The target is a pyridoxamine 5'-phosphate oxidase family protein from Phycisphaerae, or possibly one domain of it. Its binding site spans strands, loops and helices, with nonpolar patches set among arginines and a lysine.

Target sequence: MDPINLDAIHQFLDDALIGRLAMSDPEGRPYVIPMPFCRDGNTIYLRVPNAGRKAEILRHNNRVCLEVDWIAEQMRDYASVLVEGRLVDVDDAAEKSVARAANESKYSRLRPDYRPGHQRSTALEALPLKKIVLENISGRRMSPELRVAK

Starting minibinder, 94 residues: HPIFTPEEEARLIEILRDAGFDEDDARELYKLIVKLLRKEYGENVTPEELKENIEEATDLIVDLAENFGGSEELYLPESRRRFAAKIARFLREA

All structures and binding effects here are computed, not measured in a laboratory. Each candidate mutates the working design, the best so far. Mutated residues always belong to the binder, and the partners they touch belong to the target.

Do threonine in place of Leu36, aspartate in place of Glu40 and lysine in place of Phe68 give the target a stronger partner? Leu36 packs against Thr122 and Ala123, Glu40 hydrogen-bonds to His118, and Phe68 meets Pro49 and Lys54. No, the prediction is a weaker one. Asp40 finds Arg120, but Thr36 loses Ala123, and Lys68 brings positive charge near Lys54, which may repel it.

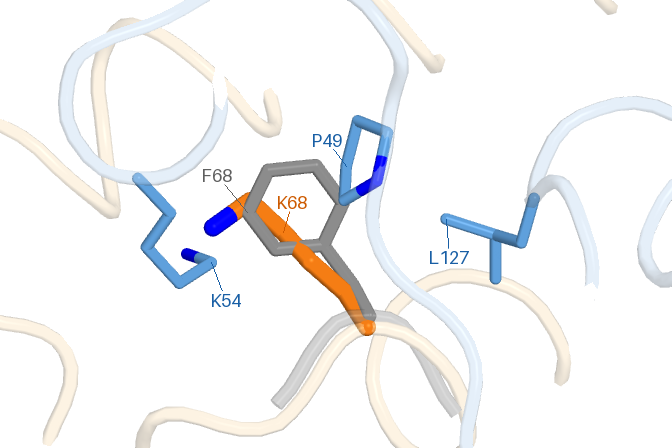
Lysine in place of Phe68 near Pro49, Lys54 and Leu127, with the old side chain gray, the new one orange and target residues blue. Only one of the repeated predictions is pictured each time, with dashes for its possible hydrogen bonds; the description keeps to bonds found in a majority of the models.

Can we order glycine in place of Glu56 and histidine in place of Phe68 without worrying about losing binding? Glu56 only grazes Gln119, while Phe68 rests on Pro49 and hydrogen-bonds to Lys54 through its backbone. Yes, predicted binding improves, and this becomes the working design. His68 keeps Pro49, and the binder's Asp24 and Leu32 gain packing on Arg53 and Pro49. The fit may be closer, though neither mutation can claim the credit alone.

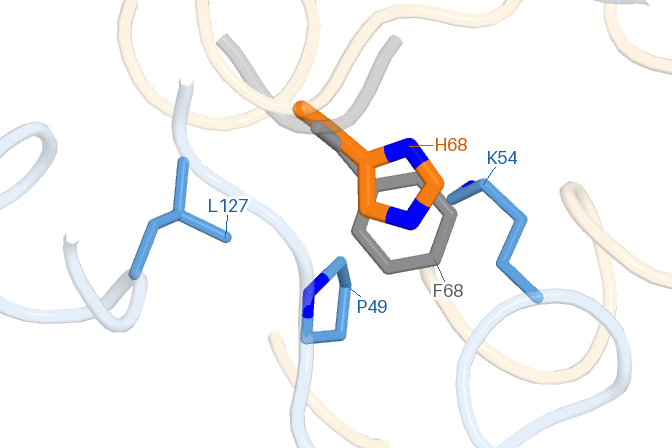
Histidine in place of Phe68 near Pro49, Lys54 and Leu127.

With phenylalanine in place of Leu36, glutamate in place of Ser71 and proline in place of Tyr75, would binding stay the same? Leu36 touches Thr122, Ala123 and Ala126, Ser71 brushes Pro34, and Tyr75 covers Leu17, Ile18 and Pro36. No, it is predicted to fall sharply. No reliable pose emerges, so crowding at 36 or a distorted loop at 75 are only guesses.

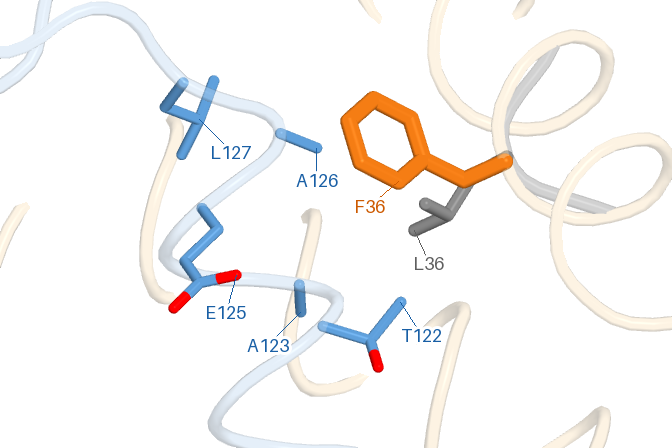
Phenylalanine in place of Leu36, overlaid on the earlier pose near Thr122, Ala123 and Ala126.

Is the binder a stronger partner with glutamate in place of Ser71, at the edge of Pro34, and phenylalanine in place of Tyr75, on Leu17, Ile18 and Pro36? No, it models as weaker. Glu71 adds no real contact, and Phe75 trades Leu17 for Arg111, perhaps seating the loop less well.

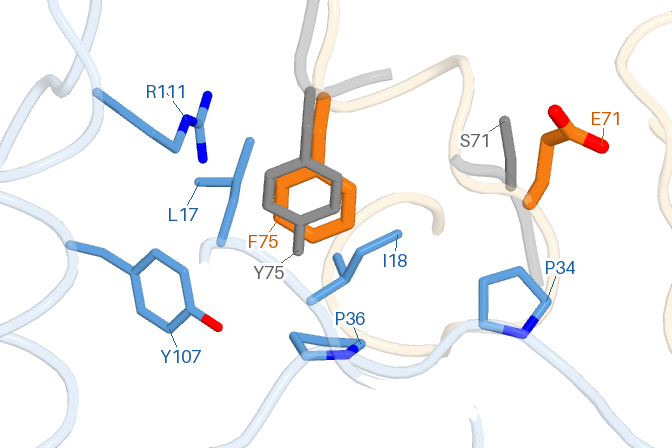
Phenylalanine in place of Tyr75 and glutamate in place of Ser71, near Leu17, Ile18, Pro34 and Pro36.

Can we safely order glutamine in place of Asp24, valine in place of Asp25 and asparagine in place of Leu60? The aspartates form salt bridges with Arg53 and Lys54, and Leu60 lies against Gln119 and Thr122. No, expect a large drop in binding. Both bridges go, and the small, polar Asn60 hardly reaches the target. Lost packing there is a plausible contributor.

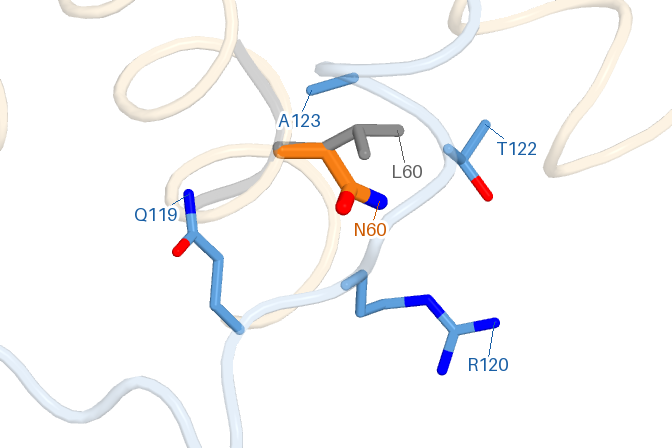
Asparagine in place of Leu60 near Gln119, Arg120, Thr122 and Ala123.

Would binding be unchanged with tyrosine in place of Leu60, methionine in place of Leu64 and methionine in place of Gly70? The leucines touch Gln119, Thr122 and Leu127, and Gly70 makes a backbone-to-backbone hydrogen bond with Pro34. No, computed binding falls steeply. The complex cannot be placed with confidence. Glycine permits close approach and unusual backbone angles, so methionine may not fit there.

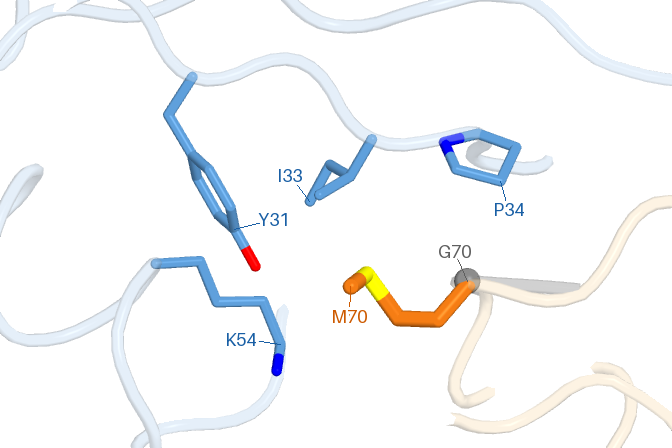
Methionine in place of Gly70 near Tyr31, Ile33, Pro34 and Lys54.

Does the target get a stronger partner from histidine in place of Asp22, arginine in place of Glu66 and lysine in place of Glu72? Asp22 hydrogen-bonds to Tyr31, Glu66 pairs with Arg111 and Arg120, and Glu72 with Arg20. No, a far weaker one is predicted. Those links all disappear, and although Arg66 finds Asp113, it sits near Arg111. Added positive charge probably clashes with this basic surface.

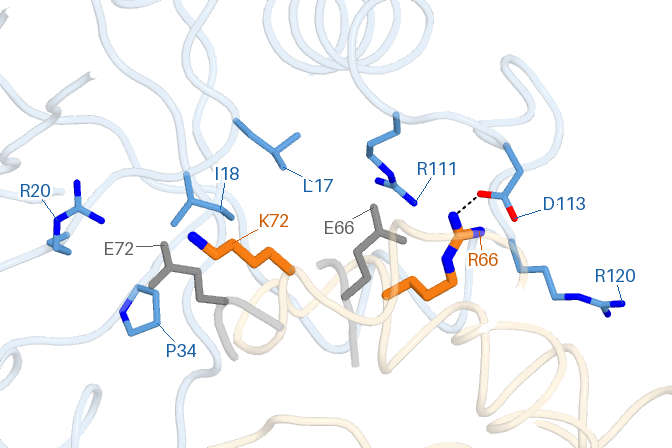
Arginine in place of Glu66 and lysine in place of Glu72, near Arg20, Arg111, Asp113 and Arg120.

Could we order serine in place of Asp22, glutamine in place of Glu66 and glutamate in place of Arg80 without risking binding? The old residues engage Tyr31, the Arg111 and Arg120 pair, and Asp113, respectively. No, modelled binding drops a long way. Gln66 hydrogen-bonds to Arg111, but Ser22 and Glu80 hold nothing steadily, suggesting that the Tyr31 or Asp113 link matters.

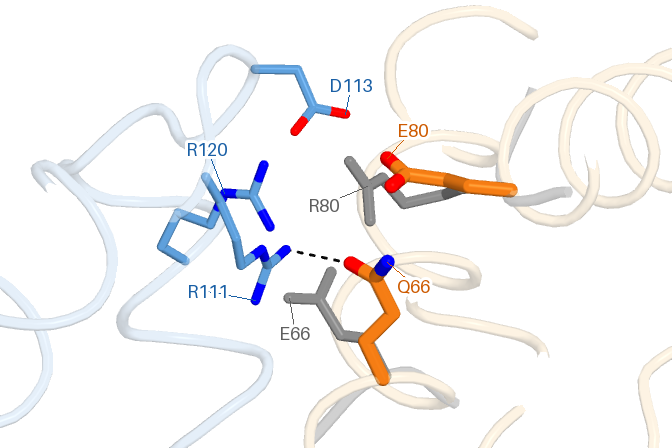
Glutamine in place of Glu66 and glutamate in place of Arg80, near Arg111, Asp113 and Arg120.

If the only differences were threonine in place of Glu28, tyrosine in place of Leu36 and phenylalanine in place of Tyr75, would binding hold? Glu28 touches Ala51 and Gly52, Leu36 the helix around Ala123, and Tyr75 the Ile18 patch. No, it is expected to decrease. Thr28 shifts to Pro49, Tyr36 hydrogen-bonds to the Ala126 backbone, and Phe75 extends to Tyr107 and Arg111. The binder's Glu40 loses His118, however, which may offset these gains.

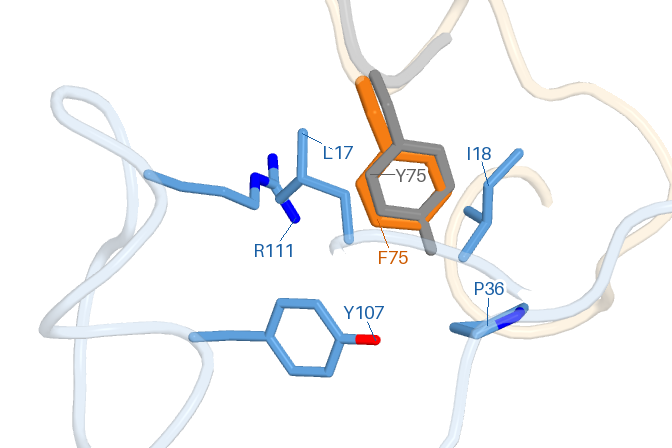
Phenylalanine in place of Tyr75 near Leu17, Ile18, Pro36, Tyr107 and Arg111.

Do glutamine in place of Asp22, phenylalanine in place of Leu64 and lysine in place of Arg80 make a stronger partner? The originals contact Tyr31, Leu127 and Asp113 in turn. No, a weaker one, by prediction. Lys80 keeps its salt bridge and Phe64 spreads onto Ala123 and Ala126, but Gln22 lets go of Tyr31, a possible source of the loss.

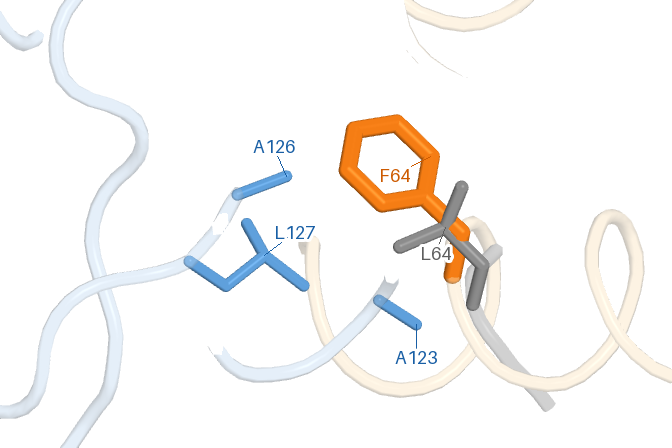
Phenylalanine in place of Leu64 near Ala123, Ala126 and Leu127.

Is it safe to order phenylalanine in place of Leu32, which touches Pro49, and aspartate in place of Asn67, which touches Leu124? No, predicted binding declines. Phe32 adds Ala126, Leu127 and Pro128, and Asp67 pairs with Arg120. Yet the binder's Leu36 loses Ala126 and its Glu40 loses the His118 hydrogen bond, so the ring may be displacing that helix.

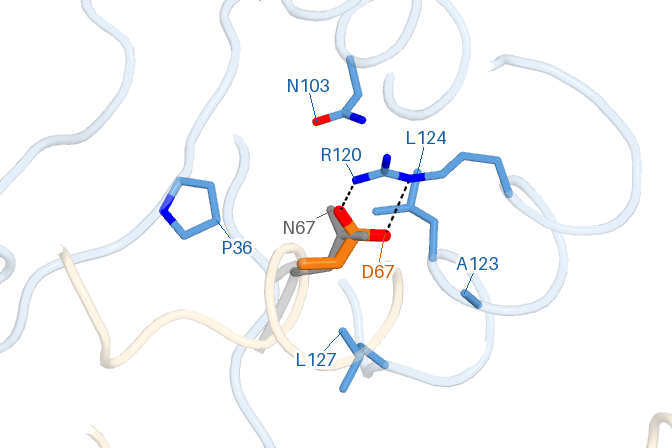
Aspartate in place of Asn67 near Arg120, Leu124 and Leu127.

Would binding remain the same with valine in place of Leu32, phenylalanine in place of Leu60 and glutamine in place of Tyr75? These sit on Pro49, on Gln119 and Thr122, and on the Ile18 patch, respectively. No, it decreases greatly in the model. Val32 and Phe60 make only glancing contact, and Gln75 misses Pro36. Nonpolar packing seems to suffer across the interface.

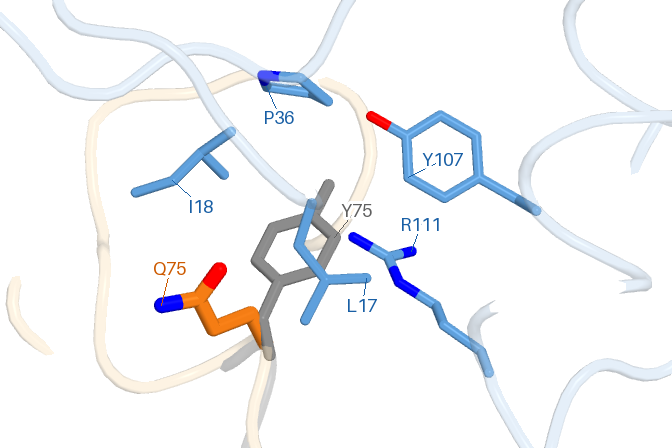
Glutamine in place of Tyr75 near Leu17, Ile18 and Pro36.

Is the partner stronger with tyrosine in place of Asp63, which hydrogen-bonds to the Arg120 backbone, and valine in place of His68, which rests on Pro49? No, it is predicted to be about equivalent, so the working design stays. Tyr63 lies along Gln119 and Arg120, and Val68 touches Pro49 and Leu127. New packing may balance the lost hydrogen bond.

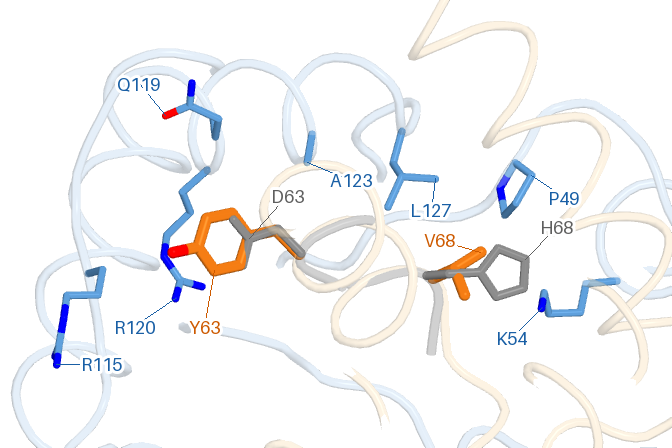
Valine in place of His68 and tyrosine in place of Asp63, near Pro49, Gln119, Arg120 and Leu127.

Can we order tyrosine in place of Glu28, phenylalanine in place of Ser71 and leucine in place of Tyr75 without losing binding? Glu28 meets Ala51 and Gly52, Ser71 skims Pro34, and Tyr75 covers the Ile18 patch. No, a large loss is predicted. Phe71 gains nothing and Leu75 misses Pro36. Tyr28 moves onto Pro49, possibly displacing the binder's Leu32, which loses that contact.

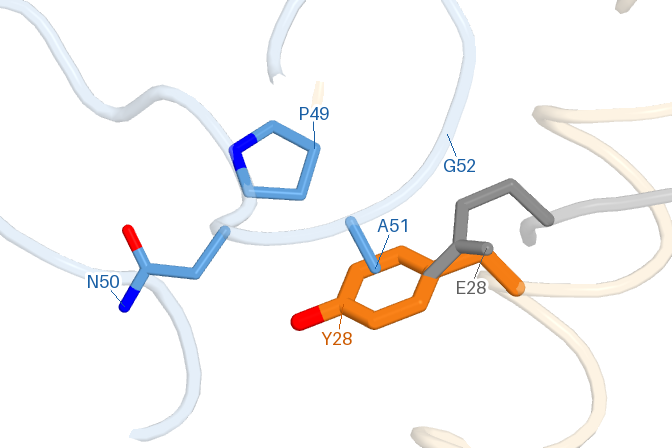
Tyrosine in place of Glu28 near Pro49, Asn50, Ala51 and Gly52.

Would binding stay level with serine in place of Asp25, serine in place of Asp63 and methionine in place of Glu66? Asp25 pairs with Lys54, Asp63 contacts Arg120, and Glu66 bridges to Arg111 and Arg120. No, predicted binding increases, and this becomes the working design. The new side chains scarcely touch the target, but the binder's Glu28 and His68 now both engage Lys54. That rearrangement may help, as may having fewer acids to strip of water on binding.

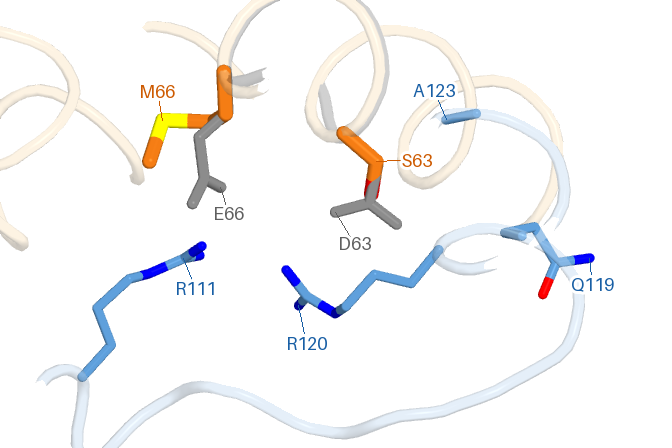
Serine in place of Asp63 and methionine in place of Glu66, near Arg111, Gln119, Arg120 and Ala123.

Do glutamine in place of Leu36, glutamine in place of Leu60 and proline in place of Glu72 offer a stronger partner? The leucines cover the helix from Gln119 to Ala126, while Glu72 touches Ile18 and Pro34 and pairs with Arg20. No, the model gives a much weaker one, with no dependable pose. Polar replacements may spoil the packing, and proline cannot make the salt bridge.

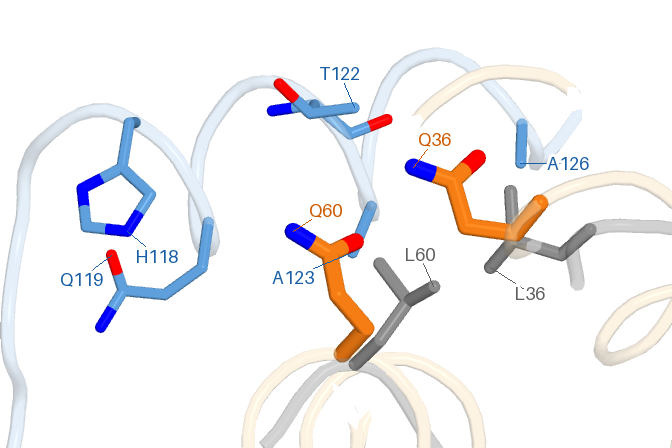
Glutamine in place of Leu36 and of Leu60, near Gln119, Thr122, Ala123 and Ala126.

The best design overall carries Ser25, Gly56, Ser63, Met66 and His68. It is predicted to bind better than the start, with a confidently modelled interface.

Final sequence: HPIFTPEEEARLIEILRDAGFDEDSARELYKLIVKLLRKEYGENVTPEELKENIEGATDLIVSLAMNHGGSEELYLPESRRRFAAKIARFLREA

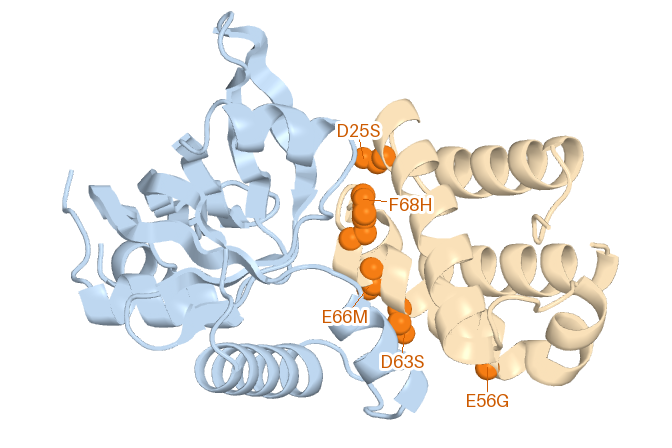
The final complex, with the target pale blue, the binder pale orange and side chains that differ from the start as orange spheres.

So what does this target want? Because mutations come in groups, lessons about single positions are inferences. The predictions favor binder leucines at 32, 36, 60 and 64, facing the target's Pro49 and its Gln119 to Leu127 stretch. They also favor Gly70 against Pro34 and Tyr75 on Leu17 and Ile18.

Around this core, they favor selected polar pairs, binder first: Asp22 with Tyr31, Asp24 with Arg53, Glu28 and His68 with Lys54, Glu40 with His118, Glu72 with Arg20, and Arg80 with Asp113. The acids at 25, 63 and 66 appear dispensable. The models argue against swapping the leucines for aromatic or polar residues, placing proline in the contact loop, or adding positive charge beside the target's arginines and Lys54.